The PRC-barrel domain protein from Bacillaceae poses a problem of mixed chemistry: its binding site sets aliphatic and aromatic side chains, many on strands, beside charged groups and loops. An antibody has to cover the greasy surface while accommodating its polar neighbours. All structures and changes in binding described here are computed, and none is measured.

Target: MRTFSLLKGLPVYELKSGEKIGDIYDLNISSSGIVKGILIKNGDFFRKSYMIRIENITDFGLDGVMVQDKKVLEPINSPDYTLEHKQSLTGKMIMSNKGDKLGLLEDVYFLEEMGTIVGYELTDGFFSDITEGKRVVKTADPPAIGKDAIIVNVKTT

Starting Fv: VH: QVQLVQSGAEVKKPGSSVKVSCKASGGTSIVYSIHWVRQAPGQGLEWMGGIFIIFELPDYNQRFKGRVTITADESTSTAYMELSSLRSEDTAVYYCARSDSVTFRGTIFDYWGQGTLVTVSS VL: DIVMTQTPLSLSVTPGQPASISCRSSQSLQLLTGEILLHWYLQKPGQSPQLLIYFASKRASGVPDRFSGSGSGTDFTLKISRVEAEDVGVYYCMQSKQRPPTFGQGTKLEIK

The two are predicted to dock like this:
């Protein structure tokens, strides 16, 4: 299990050559709330950005991410959502399906194997220590991602 | 002041199953994991698996594949370890331990339960 | 799995004297960022294990400064500058770089 904050800025290496192929700057998140891939910037000519699909990552290391071959790099053609860039999700209101405001999205907890989001890290605002102001809302169902809010199903009892 | 309180000692017959509980209380971390580590008499420590309580996400040592099931009840902050098809070699003290790490890699066991003796005898 | 090998397996020490316990891993435990995923635990007689040292050299809360850890790569050492009676027990090194986490065989420390 990983968060974006743990991946942000980490290098990506090709195992075949030992070459660093870029640095992680964001996630590609589908409209159904699944991490489809990581977004990387190449430090070479033109500062090109690429996507690597989750299924093409060989290992999520603590200090770097490994792929077998740089052929897994894809152009970013049809971006769904990101956390911090185009169609950003960070700072969106998380709301329950009953209309309760839960907090502002700060990070996501996701599974490395399939990119399934299992929880949302929320903040109440800008005034408190993150450790005291942080909350985590678990999710079992796909969210509804809207323009102004993300709707999540809460446990019915 | 994190505390881990385990269920009491058990005596089991070969071929049966045992389920040990570990109730966590205290601490400030929202995301944490409970791990199961066993110690046979006069032997060292062996990791069996762990679980993130809030997400109910288990991970297992492949050595116990098919015999160990780790579950959690978030509402009571309790983890469970069930070991099936018991053999005399499974006689051990079973510890639960807590880690505040978000990943199972890089885990540090900061807090330990009191241990649960499981005796498997004919 | 990463194999952890401790030496000695048993150690008998006069109170007030130093002690040294070695741990060797079958693979490097060091990350590219320099962090070392090697930890030390003490199991006192009749007690659960307790964390002493994490990340090779950092003392856990409440651990006296007479305990120190060092090492890099595959070779690690736990030192006790002055052994006290309360230090009796079994010392385990553990790696958490690769799943499953694995422990050394343990080193039993006794007082002469």
């Amino acid at each position: 299990m990983r968060t974006f904050s743990l991946l942000k800025g980490l290098p990506v290496y090709e195992l075949k050559s030992g070459e660093k192929i870029g640095d992680i700057y964001d996630l590609n998140i589908s409209s159904s709330g699944i991490v489809k891939g990581i977004l990387i910037k190449n430090g070479d000519f033109f500062r090109k950005s690429y996507m690597i699909r989750i299924e093409n990552i060989t290992d999520f290391g603590l200090d770097g991410v490994m792929v077998q071959d740089k052929k897994v790099l894809e152009p970013i053609n049809s971006p769904d959502y990101t956390l911090e860039h185009k169609q950003s999700l960070t700072g969106k209101m998380i709301m329950s399906n009953k209309g309760d405001k839960l907090g502002l999205l700060e990070d996501v907890y996701f599974l490395e194997e399939m990119g399934t989001i299992v929880g949302y890290e929320l903040t109440d605002g800008f005034f408190s220590d993150i450790t005291e102001g942080k909350r985590v809302v678990k999710t079992a169902d796909p969210p509804a991602i809207g323009k102004d809010a993300i709707i999540v199903n809460v446990k019915t009892t | 002041q994190v505390q881990l309180v385990q269920s009491g000692a058990e005596v089991k017959k070969p071929g049966s199953s045992v389920k040990v509980s570990c109730k966590a209380s205290g601490g400030t971390s929202i995301v944490y994991s409970i791990h199961w580590v066993r110690q046979a008499p006069g032997q060292g420590l062996e990791w069996m698996g762990g679980i993130f309580i809030i997400f109910e996400l288990p991970d297992y040592n492949q050595r116990f594949k098919g015999r160990v099931t780790i579950t959690a009840d978030e509402s009571t902050s309790t983890a469970y370890m069930e070991l099936s098809s018991l053999r005399s070699e499974d006689t051990a003290v079973y510890y639960c331990a807590r880690s505040d790490s978000v990943t199972f890699r890089g885990t540090i066991f900061d807090y330990w339960g009191q241990g649960t003796l499981v005796t498997v005898s004919s | 799995d990463i194999v952890m090998t401790q030496t000695p397996l048993s150690l008998s020490v006069t109170p007030g004297q130093p002690a040294s316990i070695s741990c060797r891993s079958s693979q490097s435990l060091q990350l590219l960022t320099g962090e070392i995923l090697l930890h030390w635990y003490l199991q006192k007689p009749g007690q659960s294990p307790q964390l002493l040292i994490y990340f090779a050299s950092k003392r856990a809360s409440g651990v006296p400064d007479r305990f120190s850890g060092s090492g890099s790569g595959t070779d690690f050492t736990l030192k006790i500058s002055r052994v006290e009676a309360e230090d009796v027990g079994v010392y385990y090194c553990m790696q958490s770089k690769q799943r499953p986490p694995t422990f050394g065989q343990g080193t039993k420390l006794e007082i002469k």

Numbering runs sequentially along each chain, without an antibody scheme. Each candidate is compared with the baseline, the best design up to that point.

The first candidate combines heavy-chain I30G and I54D, and predicted affinity decreases sharply. Both isoleucines, in CDR-H1 and CDR-H2 respectively, rest against target V136, whereas the variant cannot be placed reliably. Removing one hydrophobic side chain and making the other an acid probably spoils the cover over that valine, though neither replacement can be blamed alone.

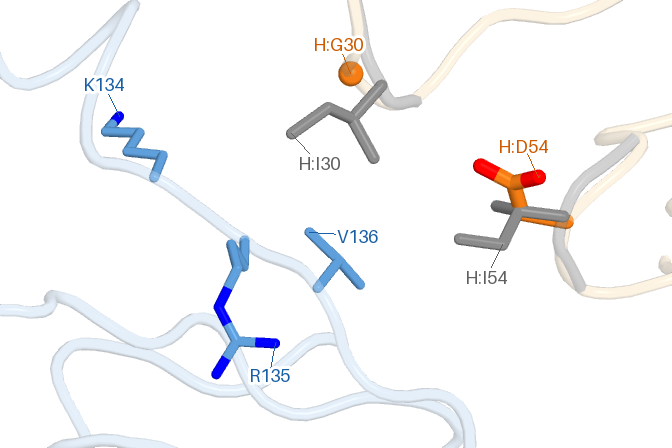
Heavy-chain I30G and I54D laid onto the earlier pose by target K134, R135 and V136, with old side chains gray, new ones orange and target residues blue. Dashes in these pictures mark polar contacts in a single prediction; the text follows the consensus of the predictions, so the two can differ.

Heavy-chain R105Q, in CDR-H3, gives a better predicted binder and becomes the baseline. Arginine forms a salt bridge with target D59 and a hydrogen bond to the target F60 backbone. Glutamine trades these for a hydrogen bond to target R2 and stays against target L62, while heavy-chain L57 picks up target M1. A neutral amide may suit the neighbourhood of R2 better than another positive charge.

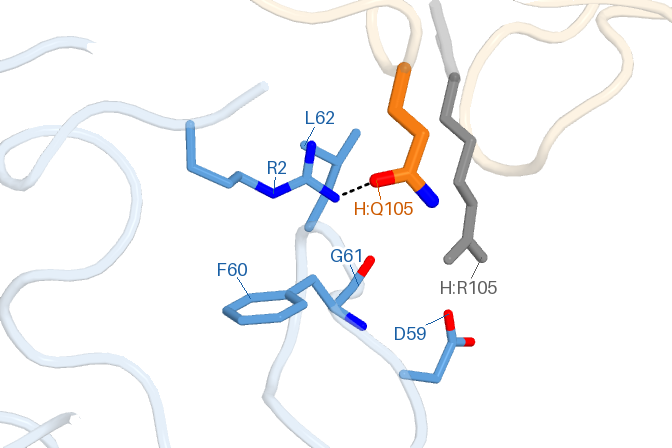
Heavy-chain R105Q with target R2, D59, F60 and L62.

With heavy-chain V102E, also in CDR-H3, predicted affinity is essentially unchanged, so valine stays. Valine touches target L6 and Y109. Glutamate loses L6 but keeps Y109 and hydrogen-bonds to it, while bringing its charge near target E121. The gain and the costs plausibly cancel.

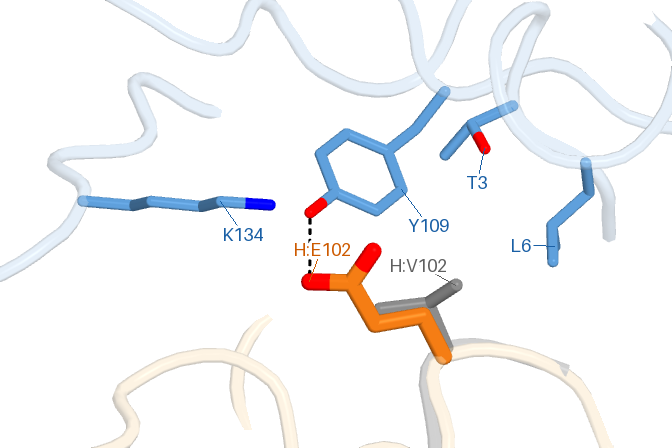
Heavy-chain V102E with target T3, L6, Y109 and K134.

Pairing heavy-chain F55Q with T103E has a strongly negative predicted effect. In the baseline, F55 of CDR-H2 lies among target M1, Y109, V118, G119, V136 and K138. T103 of CDR-H3 hydrogen-bonds to target R2 and the M1 backbone, and touches target L6. No dependable binding geometry emerges for the variant. Losing the well-surrounded ring is a plausible cause, but its share cannot be separated from the threonine's.

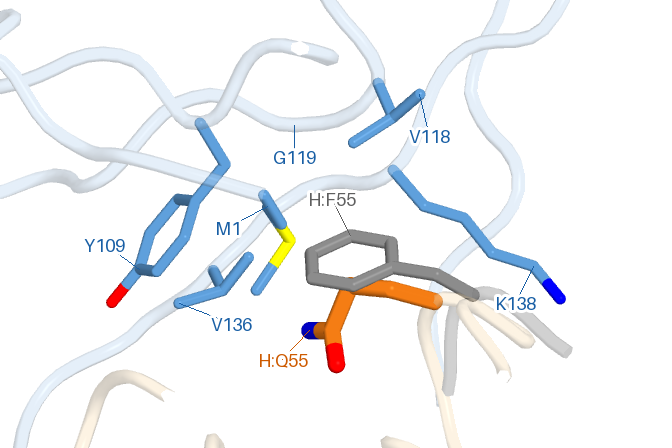
Heavy-chain F55Q laid onto the earlier pose, with target M1, Y109, V118, V136 and K138.

The candidate with heavy-chain L57P is expected to be a much weaker binder. This CDR-H2 leucine contacts target M1 and L111, and with proline the placement of the antibody becomes uncertain. Proline restricts the backbone and lacks an amide hydrogen, so it may distort the loop that also carries heavy-chain F55.

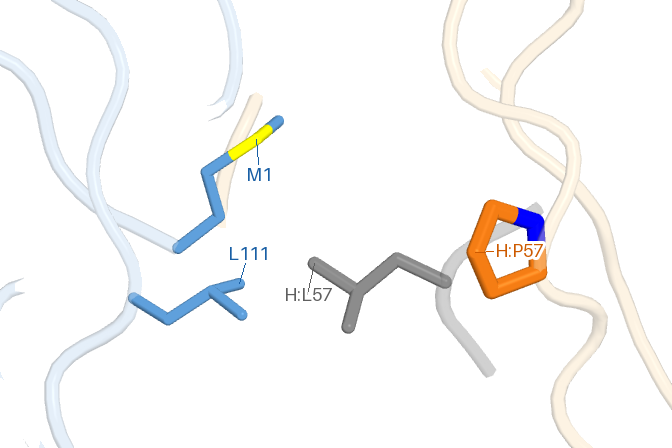
Heavy-chain L57P with target M1 and L111.

For heavy-chain T28R, in CDR-H1, the predicted effect is neutral. Threonine has no lasting contact, while arginine hydrogen-bonds to the backbone of target T131, and heavy-chain I30 gains contact with target V136. Such a peripheral bond may only just repay the cost of ordering a long side chain. The baseline is retained.

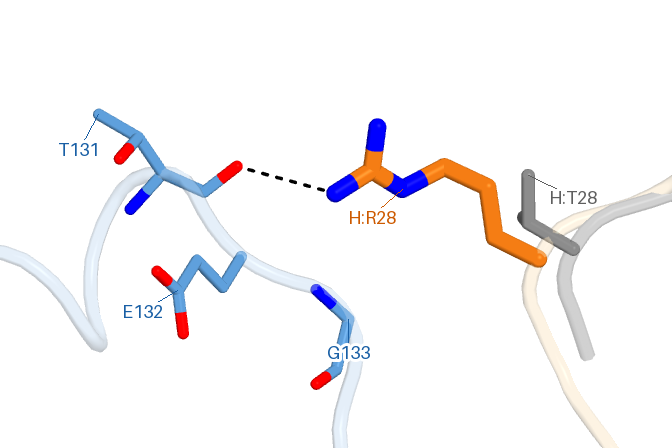
Heavy-chain T28R with target T131, E132 and G133.

Heavy-chain I108V leaves predicted affinity about where it was and is not kept. Neither side chain at this CDR-H3 position steadily engages the target, so trimming a methyl group appears to matter little.

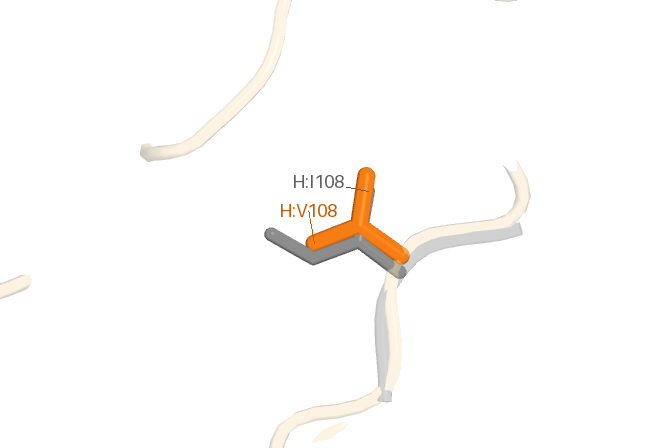
Heavy-chain I108V, with no target residue near enough to draw.

Heavy-chain T28K is neither a better nor a poorer predicted binder, and threonine remains. Lysine, like threonine, finds no persistent partner. Together with the arginine result, this suggests that positive charge here offers little.

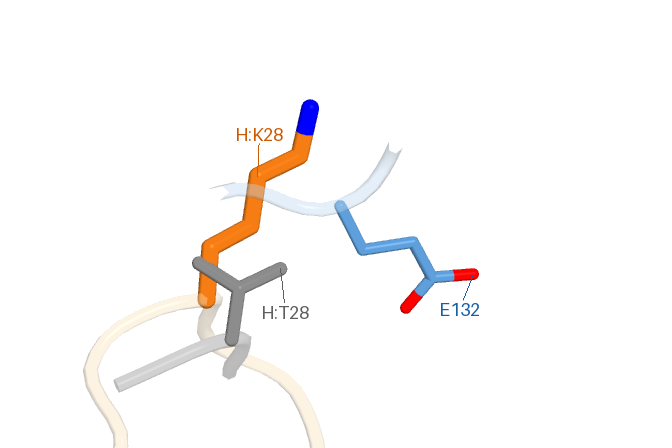
Heavy-chain T28K with target E132.

After the heavy-chain V102I replacement, predicted affinity holds roughly level and the baseline stands. Isoleucine touches target T3 and L6, where valine touches L6 and Y109. Next door, heavy-chain T103 loses its bond to the target M1 backbone and its contact with L6. The extra bulk seems to redistribute contacts without a net benefit.

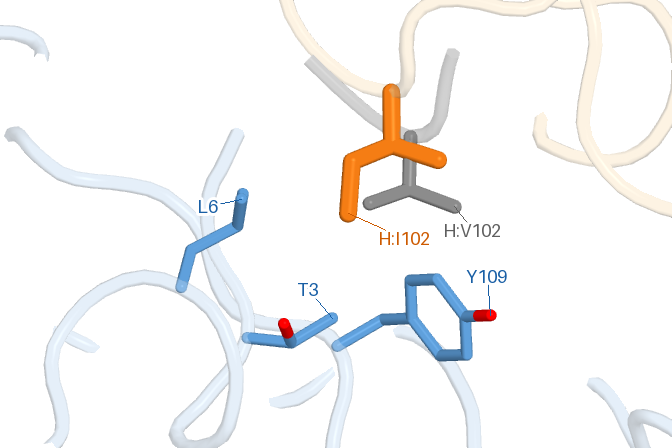
Heavy-chain V102I with target T3, L6 and Y109.

The heavy-chain L57Y candidate is expected to bind about as strongly as the baseline and is not carried forward. Tyrosine preserves leucine's contacts with target M1 and L111 and adds a hydrogen bond to target E113, while heavy-chain I30 meets target V136. The new bond may be worth little more than the bonds to water that it replaces.

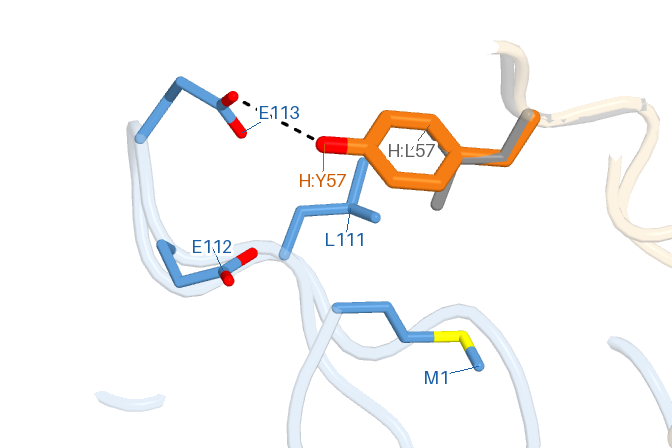
Heavy-chain L57Y with target M1, L111 and E113.

Heavy-chain T103W makes a far poorer predicted binder. Tryptophan lies against target R2, L6 and L62, but threonine's hydrogen bonds to R2 and the target M1 backbone disappear. Heavy-chain L57 also loses M1. The likely lesson is that a large ring cannot stand in for a small, well-placed hydroxyl here.

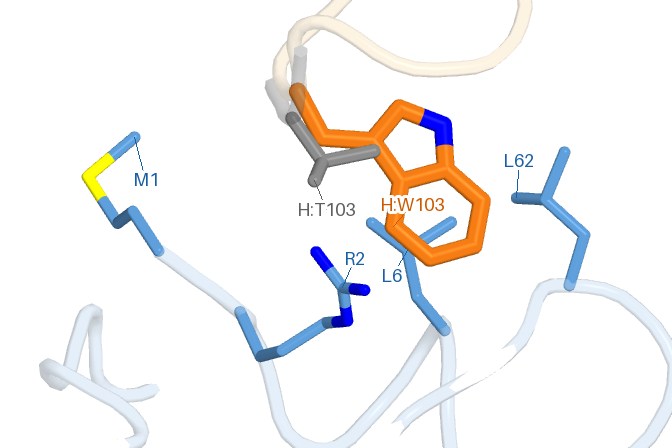
Heavy-chain T103W with target M1, R2, L6 and L62.

With heavy-chain I54F, predicted affinity increases, and this candidate becomes the baseline. Isoleucine touches only target V136. Phenylalanine keeps that contact, extends onto target K138 and makes a backbone hydrogen bond with it. Elsewhere, heavy-chain Q105 gains a bond to the target F60 backbone, and heavy-chain F55 loses target G119. The ring probably suits the nonpolar surface formed by the valine and the lysine's hydrocarbon stem.

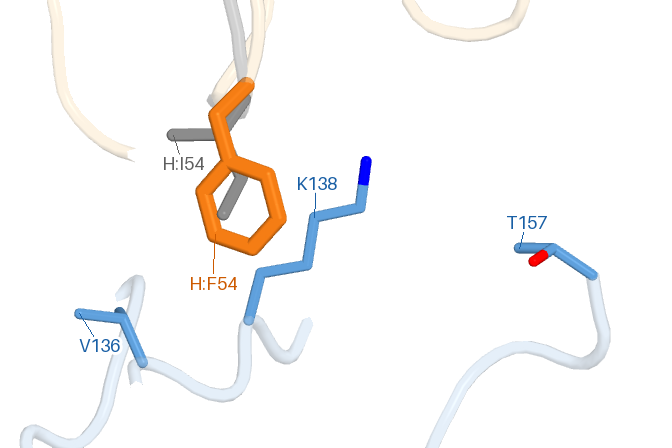
Heavy-chain I54F with target V136, K138 and T157.

Light-chain K97R, in CDR-L3, has no appreciable predicted effect, so lysine stays. Both residues form a salt bridge with target D63, which apparently accepts either positive group.

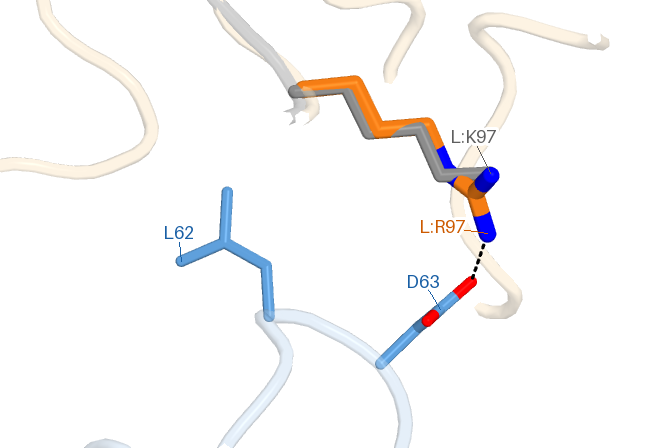
Light-chain K97R with target L62 and D63.

Heavy-chain V31M, in CDR-H1, is expected to give a weaker binder. Methionine contacts target Y109 and V136 just as valine does. However, heavy-chain T103 loses its bond to the target M1 backbone and its contact with target L6, and heavy-chain Q105 loses its bond to target F60. The longer side chain may shift the fit enough to loosen CDR-H3.

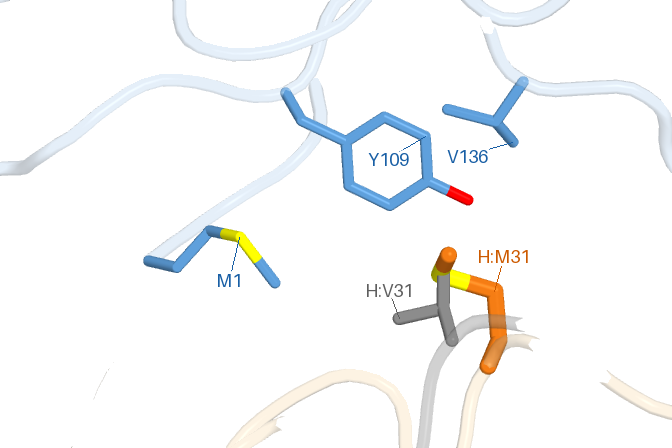
Heavy-chain V31M with target M1, Y109 and V136.

For heavy-chain L57V together with light-chain L37I, the predicted effect is positive, and both enter the baseline. Valine keeps target L111 and gives up target M1. Light-chain position 37, in CDR-L1, only grazes target L62 with either residue. These contacts do not explain the gain, and neither replacement can be credited separately.

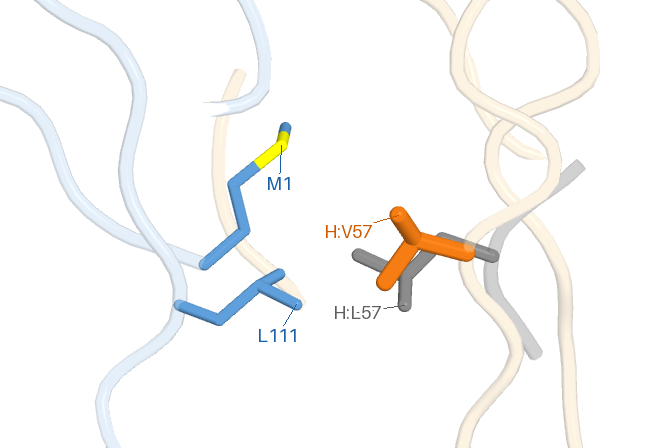
Heavy-chain L57V with target M1 and L111.

With heavy-chain V57M, predicted affinity decreases, so valine is retained. Methionine reaches target M1 as well as L111, and light-chain L32 gains target Y13. Against that, heavy-chain F55 loses target V136, and heavy-chain T103 loses target L6 and its bond to the M1 backbone. Since tyrosine is tolerated in place of leucine, size alone is an unlikely explanation, and the disturbed contacts elsewhere may matter more.

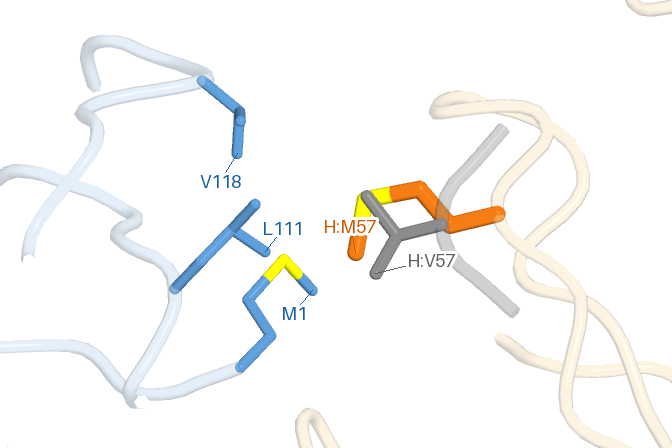
Heavy-chain V57M with target M1, L111 and V118.

The best design overall carries heavy-chain I54F, L57V and R105Q with light-chain L37I. It is a far better predicted binder than the start, and its interface is modelled with confidence.

Final Fv: VH: QVQLVQSGAEVKKPGSSVKVSCKASGGTSIVYSIHWVRQAPGQGLEWMGGIFIFFEVPDYNQRFKGRVTITADESTSTAYMELSSLRSEDTAVYYCARSDSVTFQGTIFDYWGQGTLVTVSS VL: DIVMTQTPLSLSVTPGQPASISCRSSQSLQLLTGEIILHWYLQKPGQSPQLLIYFASKRASGVPDRFSGSGSGTDFTLKISRVEAEDVGVYYCMQSKQRPPTFGQGTKLEIK

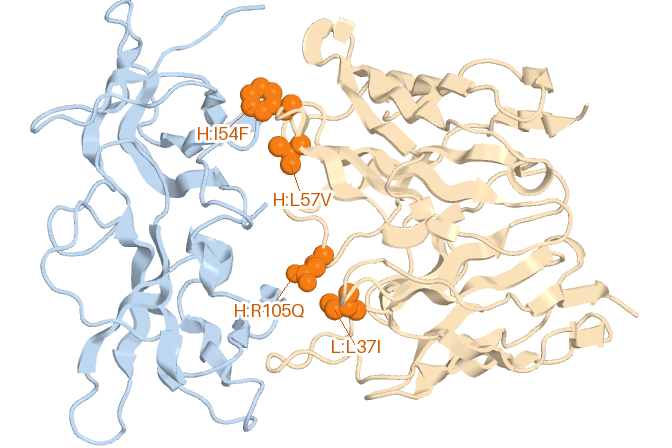
The final complex, with the target pale blue, the binder pale orange and side chains that differ from the start as orange spheres.

Against this target, the predictions favor hydrophobic cover over target M1, Y109, V118, V136 and the stem of K138. Aromatic heavy-chain F52, F54 and F55 supply it, helped by compact I30 and V31, while heavy-chain V57 meets target L111 and framework E74 of the heavy chain pairs with K138. In CDR-H3, they favor neutral hydrogen-bonding residues: a small T103 for the target M1 backbone, and Q105 for target R2 and F60. Light-chain L31 and L32 complete the interface along the loop holding target L62 and D63.

On the heavy chain, the predictions argue against proline at 57, tryptophan at 103, methionine at 31 or 57, and the paired replacements that strip hydrophobic side chains from 30, 54 or 55. Heavy-chain 28, 102 and 108 and light-chain 97 tolerate the replacements tried without benefit. An added contact is best judged alongside what happens to the existing hydrophobic cover and the CDR-H3 hydrogen bonds.